Substitutions in a nanobody against an Aeromicrobium YlxR family protein

The target was a YlxR family protein from Aeromicrobium: MAQPLRQTGRLGEVVRTCIGCRQRSDKADLVRVVAVQGSTATVVTPDPHGTLPGRGAHLHPTVRCLDLATRRKAFGRALRVEGPLDLDAVAGAVTDREPQHDHEERNSAP

The starting nanobody, numbered sequentially along the chain, was: QWQLVESGGGLVQAGGSLRLSCTASGFTISILNSGWYRQTAGNEREWVAAITRKGSTIYADSVKGRFTISRDNAKNTVYLQMNSLKPEDTAVYYCAAGFRSPRIRSGNAAYWGQGTPVTVSS

Computed backbone of the complex, before any changes:
């Protein structure tokens, strides 16, 4: 078998690549976003129910992955759009899903 | 690995001033709403000031006119300039990031610093 083995496929899991960290993950652990044309910019719009039309991209709902995707200009590339992007909605969706104190539970903050 | 590190706390006489700094590492602070909270012993943490992703500033009524929040994106740092300090301002001050602006008072932020103590003596 030349393909890597993961917890994929056998349980009906759908896997996607996070555009921030570039790691594969269960789709349920990611936020889908689509491009929606706004008045002054293309709005990167969260689609938690998968119902919005158009090309989608997936992102871990963490500030780390949001930061990586922003710095790598990954939203425009993955969504096939040019011009200025409005990231307020996706930033809000990420922070609403970010587990509070996740890093502090594993490590006491100095 | 991300981190928020506060500095600038200390002991100061009433009427004095301090400037707190909060430097982020591991991520870009300006992609998030950020702010300052404070906590006295035996009490719930209370919101003090916030700066949004777009740079708008918001203050709790108890500090309006005395405190100023600002951000230097080149240094990845958020500041709290505290003037006309009162003994009631004595608290541990926490930097926080990753909260929604409509719920700024709730203290539900994704990232927190360890805190820097401020003591204002009479």
């Amino acid at each position: 078998m030349a393909q890597p083995l993961r917890q994929t496929g056998r349980l009906g899991e759908v896997v996607r690549t996070c555009i921030g960290c570039r790691q594969r993950s269960d789709k349920a652990d990611l936020v889908r976003v689509v491009a929606v044309q706004g008045s002054t910019a293309t709005v990167v719009t969260p689609d938690p129910h998968g119902t919005l039309p158009g090309r989608g991209a997936h992102l871990h709902p963490t500030v780390r992955c949001l930061d990586l995707a922003t710095r790598r200009k990954a939203f425009g590339r993955a969504l096939r759009v040019e011009g200025p992007l409005d990231l307020d909605a996706v930033a809000g969706a990420v922070t609403d899903r970010e587990p509070q104190h996740d890093h502090e539970e594993r490590n006491s903050a100095p | 690995q991300w981190q928020l590190v506060e500095s600038g706390g200390g002991l100061v006489q009433a009427g004095g001033s301090l400037r707190l700094s909060c430097t982020a590492s591991g991520f870009t602070i300006s992609i998030l709403n950020s702010g300052w909270y404070r906590q006295t012993a035996g009490n719930e943490r209370e919101w003090v000031a916030a700066i949004t992703r777009k740079g708008s500033t918001i203050y709790a009524d108890s500090v309006k006119g005395r405190f100023t929040i600002s951000r230097d994106n080149a240094k990845n740092t958020v500041y709290l300039q505290m003037n006309s300090l009162k003994p009631e301002d004595t608290a541990v001050y926490y930097c926080a990031a990753g909260f929604r602006s409509p719920r700024i008072r709730s203290g539900n932020a994704a990232y927190w610093g360890q805190g820097t103590p401020v003591t204002v003596s009479s």

All structures and outcomes here were computed, and none was measured in the lab.

The first candidate changed nanobody Leu32 to Trp in CDR1 and Gly98 to Leu in CDR3, and was predicted to be very damaging. Leu32 had rested against target Val63, while Gly98 had just grazed target Thr95. Both replacements added bulk, so crowding was plausible, but the model gave no reliable complex to inspect. The starting design remained the current lead.

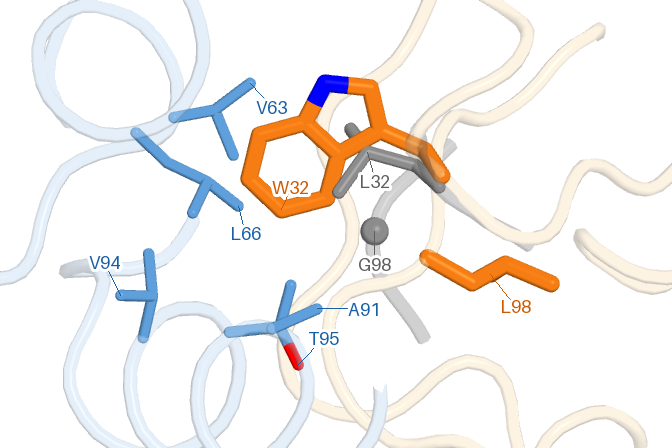
Leu32 to Trp and Gly98 to Leu overlaid on the earlier pose near target Val63 and Thr95, with old side chains gray, new ones orange and target residues blue. Dashes in these pictures mark polar contacts in a single prediction; the text goes by what most predictions agree on, which may be fewer bonds.

Ile31 to Tyr in CDR1, with Tyr111 to Met in CDR3, was predicted to impair binding. Ile31 had packed against Leu66 and Asp67 on a target helix, and Tyr111 had touched target Val63 while hydrogen bonding to Glu98. Methionine lacks tyrosine's hydroxyl, but with the new pose uncertain, neither substitution could be singled out.

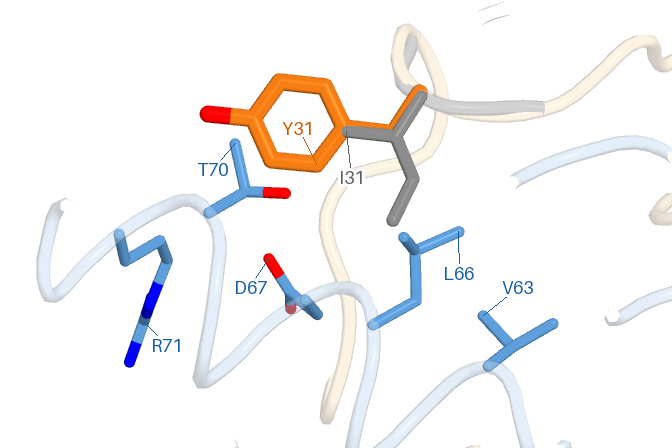
Ile31 to Tyr overlaid on the earlier pose beside target Leu66 and Asp67.

A candidate combining Leu32 to Phe with two CDR3 substitutions, Ala110 to Asn and Tyr111 to Trp, was less likely to bind, by the model. The original residues had together covered target Val63 and Glu98. No dependable structure emerged to show which replacement had disturbed that patch.

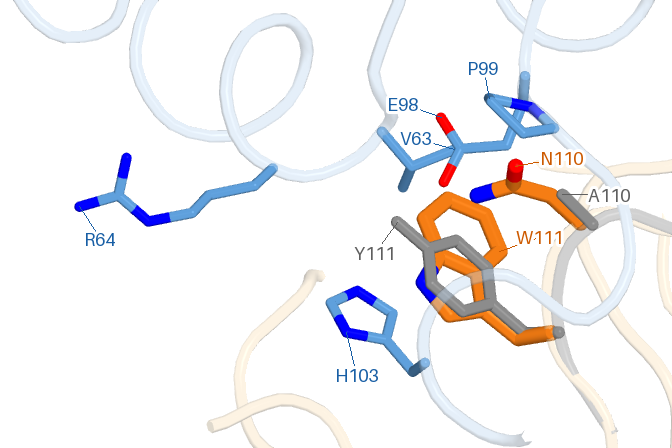
Tyr111 to Trp and Ala110 to Asn overlaid on the earlier pose near target Val63 and Glu98.

With Ile31 to Asn alone, computed binding went down. The model could not settle on a pose, but a polar amide was probably a poor substitute for the hydrocarbon that had lain against target Leu66.

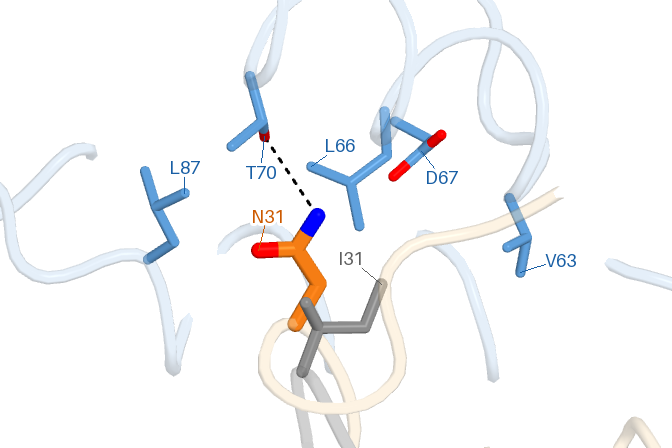
Ile31 to Asn beside target Leu66, Asp67 and Thr70.

Tyr111 to Trp alone was predicted to be highly advantageous. The tyrosine's hydrogen bond to target Glu98 gave way to packing against Val63, Glu98 and His101, perhaps because the broader ring could span the helix and the nearby loop. As the nanobody shifted, its Arg100 traded a salt bridge with target Asp96 for a hydrogen bond to the Glu98 backbone, and its Ser101 backbone bonded to Asp96. This became the current lead, suggesting that the earlier triple's loss had involved Phe32 or Asn110.

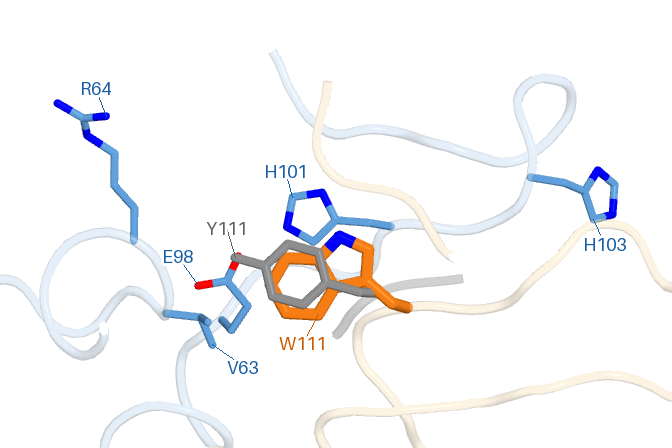
Tyr111 to Trp among target Val63, Glu98 and His101.

On that background, Ala110 to Asp was predicted to be very harmful. The alanine had packed against target Glu98 and shared a backbone hydrogen bond with His101. Placing a carboxylate beside Glu98 may have caused repulsion, although no trustworthy pose was available to check.

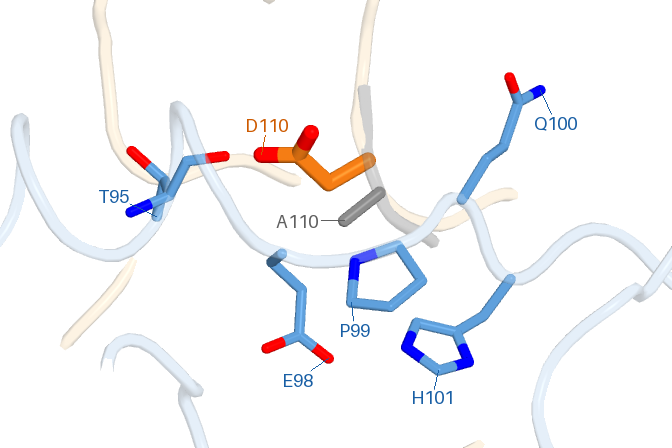
Ala110 to Asp overlaid on the earlier pose near target Glu98 and His101.

Ala110 to His sent computed binding sharply down. The new contacts were unresolved. Histidine is not acidic, so repulsion could not cover both results, and polar groups may simply have been costly to bury where the alanine's methyl had sat.

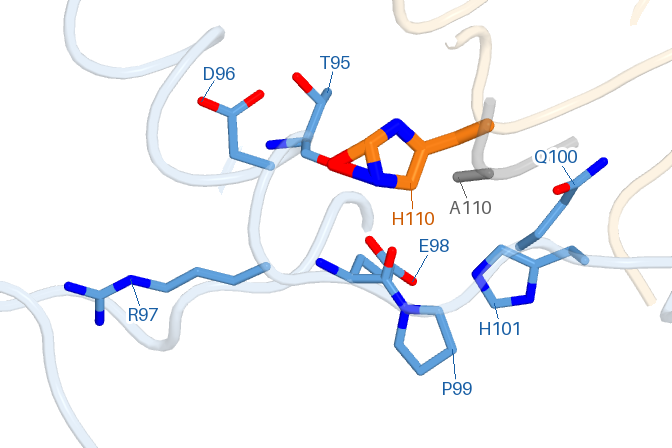
Ala110 to His beside target Thr95, Glu98 and His101.

One position earlier in CDR3, Ala109 to Asn was predicted to impair binding severely. Ala109 had only brushed target Gln100, and the candidate could not be placed reliably, so the contacts did not explain the loss.

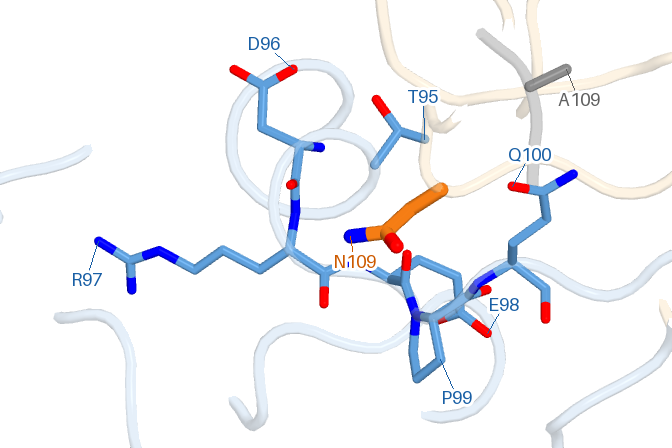
Ala109 to Asn overlaid on the earlier pose near target Pro99 and Gln100.

Changing Thr28 to Asp in CDR1 made the nanobody much less likely to bind, by the model. Thr28 had hydrogen bonded to target Asp67 through both backbone and side chain. The resulting pose was uncertain, but aspartate presumably replaced a hydroxyl donor with a charge that repelled Asp67.

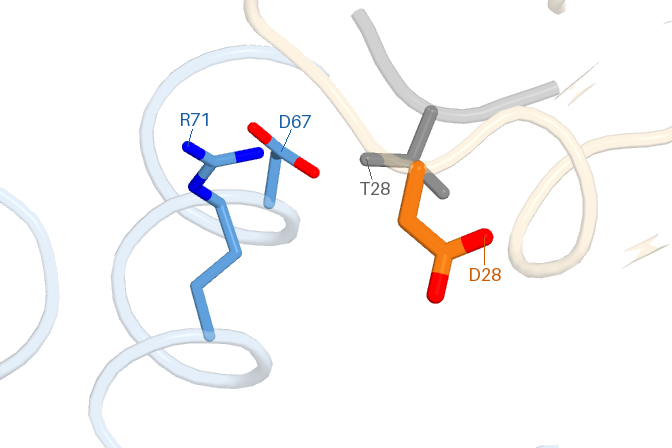
Thr28 to Asp beside target Asp67 and Arg71.

Arg100 to Leu in CDR3 was predicted to be strongly damaging. The arginine had lain against target Asp96 and hydrogen bonded to the backbone of Thr95, Glu98 and Pro99. A leucine side chain cannot donate such bonds, which may explain why no convincing complex was found.

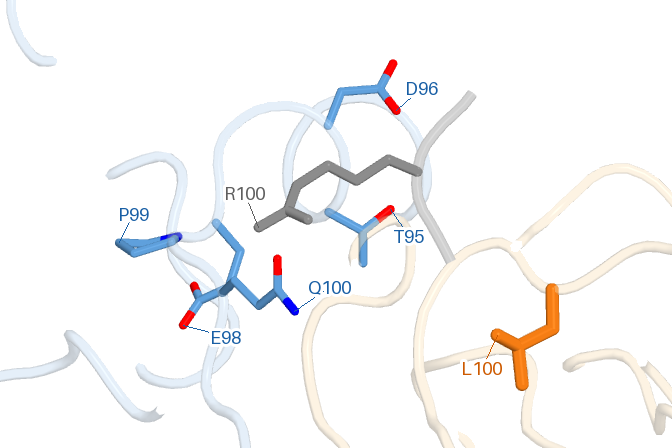
Arg100 to Leu overlaid on the earlier pose near target Thr95, Asp96 and Glu98.

The next candidate combined Asn33 to Pro in CDR1, Ala110 to Leu and Trp111 to Tyr, and was predicted to improve binding. In a shifted pose, Leu110 packed against target Thr95 as well as Glu98, though without alanine's backbone bond to His101. The restored Tyr111 touched only target Val63, and framework Trp2 left target Arg64. Position 33 made no lasting contact before or after, so any effect of proline was probably on loop shape. Position 110 apparently had room for a larger nonpolar group, but the credit could not be divided. All three substitutions passed into the current lead.

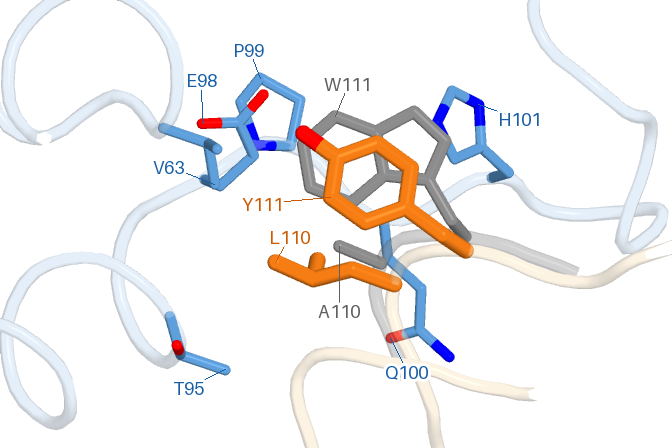
Ala110 to Leu and Trp111 to Tyr among target Val63, Thr95 and Glu98.

Pairing Thr28 to Arg with Arg100 to His lowered computed binding steeply. Thr28 had held target Asp67, while Arg100 had bonded to target Gln100 and the Glu98 backbone. Arginine might seem a natural partner for Asp67, but its length could have spoiled the close geometry that threonine allowed. Without a credible pose, either substitution could have been responsible.

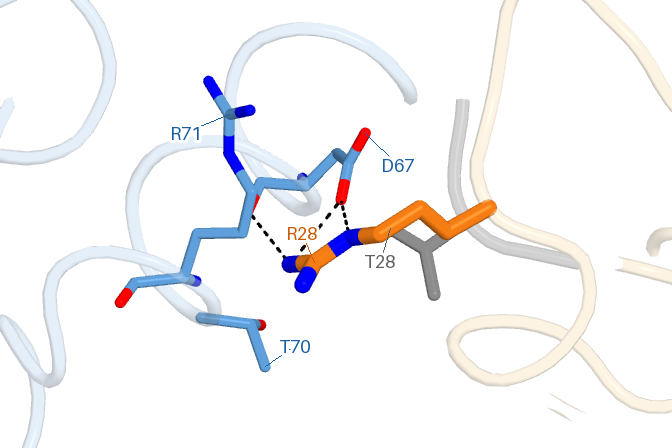
Thr28 to Arg beside target Asp67, Thr70 and Arg71.

Gly26 to Tyr in CDR1, Arg53 to Ile in CDR2 and Leu110 to Thr were together predicted to be harmful. Tyr26 lost glycine's faint touch on target Asp67. Arg53 had packed against target Leu87 and formed a salt bridge with Asp88, whereas Ile53 only skimmed that region. Thr110 exchanged leucine's packing for a hydrogen bond to the target's Thr95 backbone. The nanobody moved, losing its Ser101 bond to Asp96 while its Phe27, Arg100 and Tyr111 gained contacts with target Val63, Asp96 and Glu98, respectively. Those gains apparently did not repay the losses.

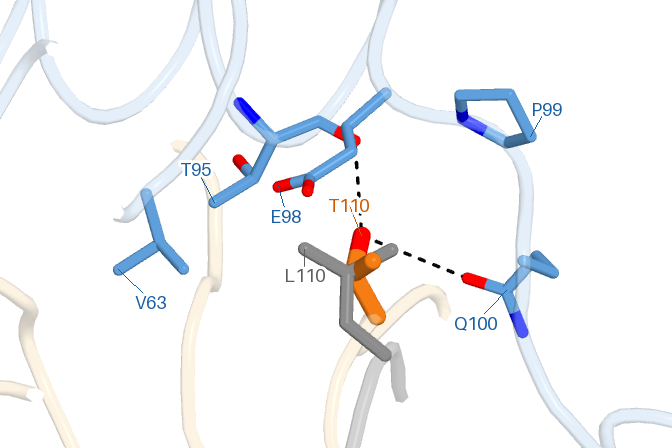
Leu110 to Thr near target Thr95 and Glu98.

Pro102 to Asn with Asn108 to Pro, both in CDR3, was predicted to be helpful. Neither position had made a stable contact, and Asn102 still made none, but Pro108 now lay against target Gln100 and His101. A shift in pose broke the bond between nanobody Ser101 and target Asp96 and added framework contacts: Gln39 and Arg45 hydrogen bonded to target His103, and Arg45 formed a salt bridge with Asp102. Since proline restricts the backbone, relocating it may have reshaped CDR3 to accommodate this target loop. The current lead took on both substitutions.

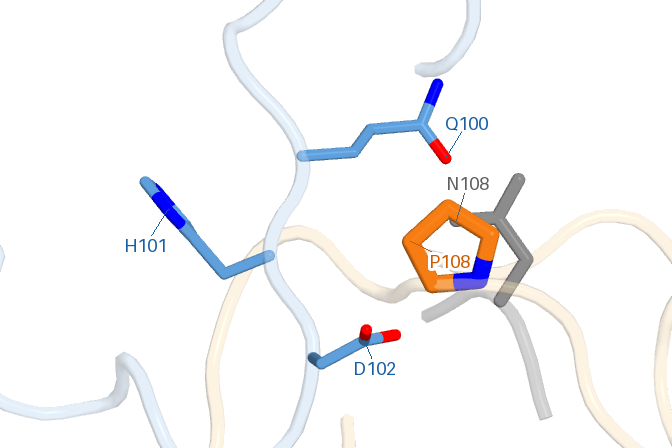
Asn108 to Pro beside target Gln100, His101 and Asp102.

With Gly26 to His and Ala109 to Val, computed binding went down. Gly26 had grazed target Asp67, and Ala109 had shared a backbone hydrogen bond with target His101, but neither replacement kept a steady contact. Nanobody Trp2 and Tyr111 gained packing on His101, while the Gln39 and Arg45 bonds disappeared. Valine's branching may have disturbed the backbone pairing, though its effect was not isolated.

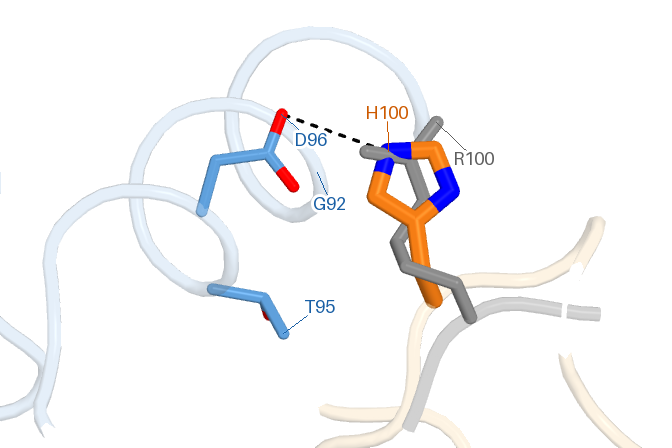
Arg100 to His near target Gly92, Thr95 and Asp96.

That pair was tested just after a candidate carrying Phe27 to Ile in CDR1, Lys54 to Gly in CDR2 and Arg100 to His, which was predicted to be very damaging against the same current lead. Ile27 kept phenylalanine's contact with target Val63, but Gly54 gave up salt bridges to target Asp86 and Asp88. His100 packed against target Gly92 instead of Thr95, and made a hydrogen bond to Asp96 in place of a salt bridge. Lost charge pairing was a likely cause.

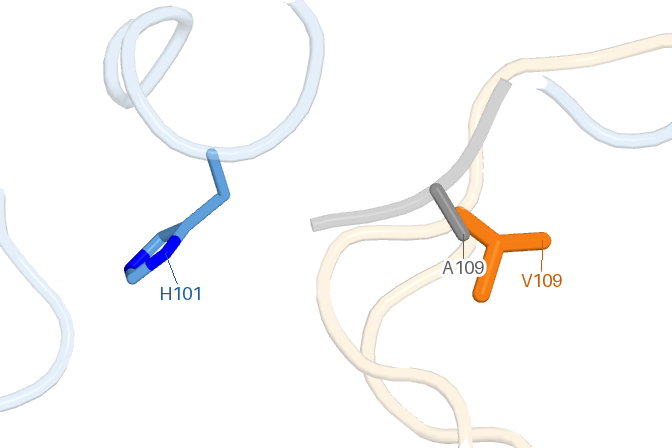
Ala109 to Val beside target His101.

Ile31 to Leu, with Phe99 to Tyr and Ala109 to Leu in CDR3, left the nanobody far less likely to bind, by the model. Ile31 had fitted against target Leu66, Asp67 and Thr70, Phe99 had lightly touched Thr95, and Ala109 had paired with the His101 backbone. Altered branching at 31 or bulk at 109 could have mattered, but the pose was too uncertain to tell.

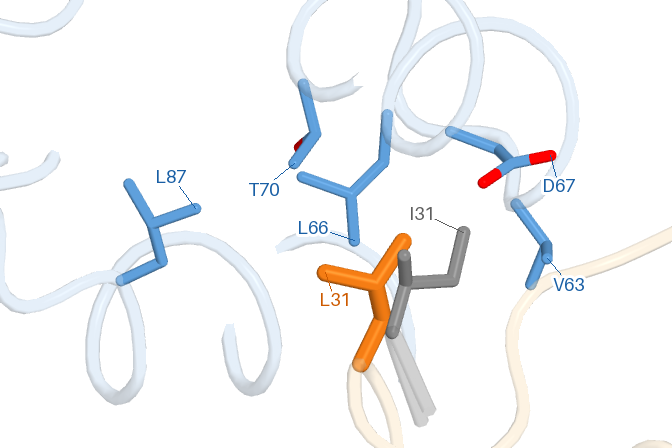
Ile31 to Leu beside target Leu66, Asp67 and Thr70.

The best design overall carried Asn33 to Pro, Pro102 to Asn, Asn108 to Pro and Ala110 to Leu, and was predicted to bind far better than the start, with a confidently modelled interface: QWQLVESGGGLVQAGGSLRLSCTASGFTISILPSGWYRQTAGNEREWVAAITRKGSTIYADSVKGRFTISRDNAKNTVYLQMNSLKPEDTAVYYCAAGFRSNRIRSGPALYWGQGTPVTVSS

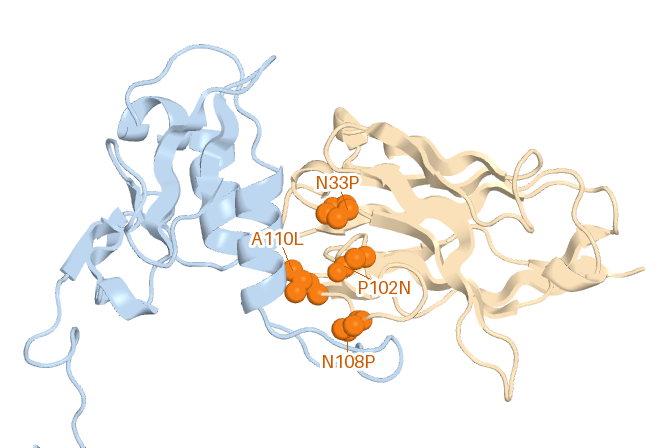
The final complex, with the target pale blue, the nanobody pale orange and side chains that differ from the start as orange spheres.

The predictions favored nonpolar cover for the target helix running through Val63, Leu66 and Thr70, supplied by nanobody Phe27, Ile31, Leu32 and an aromatic residue at 111, with the small donor Thr28 facing target Asp67. They also favored positive side chains opposite the other aspartates: nanobody Arg53 and Lys54 at the target's Asp86 and Asp88 patch, and Arg100 at Asp96.

Along the target loop from Glu98 to His103, the preferred binder offered Pro108, a small Ala109 for backbone pairing and a nonpolar Leu110, supported by framework Gln39, Arg45, Tyr94 and Trp112. Pro108 and Leu110 were tested only in combinations. Single substitutions argued against asparagine at 31 or 109, aspartate at 28, aspartate or histidine at 110, and leucine at 100. Less directly, the predictions also discouraged adding bulk at 109 or stripping the positive charges from CDR2.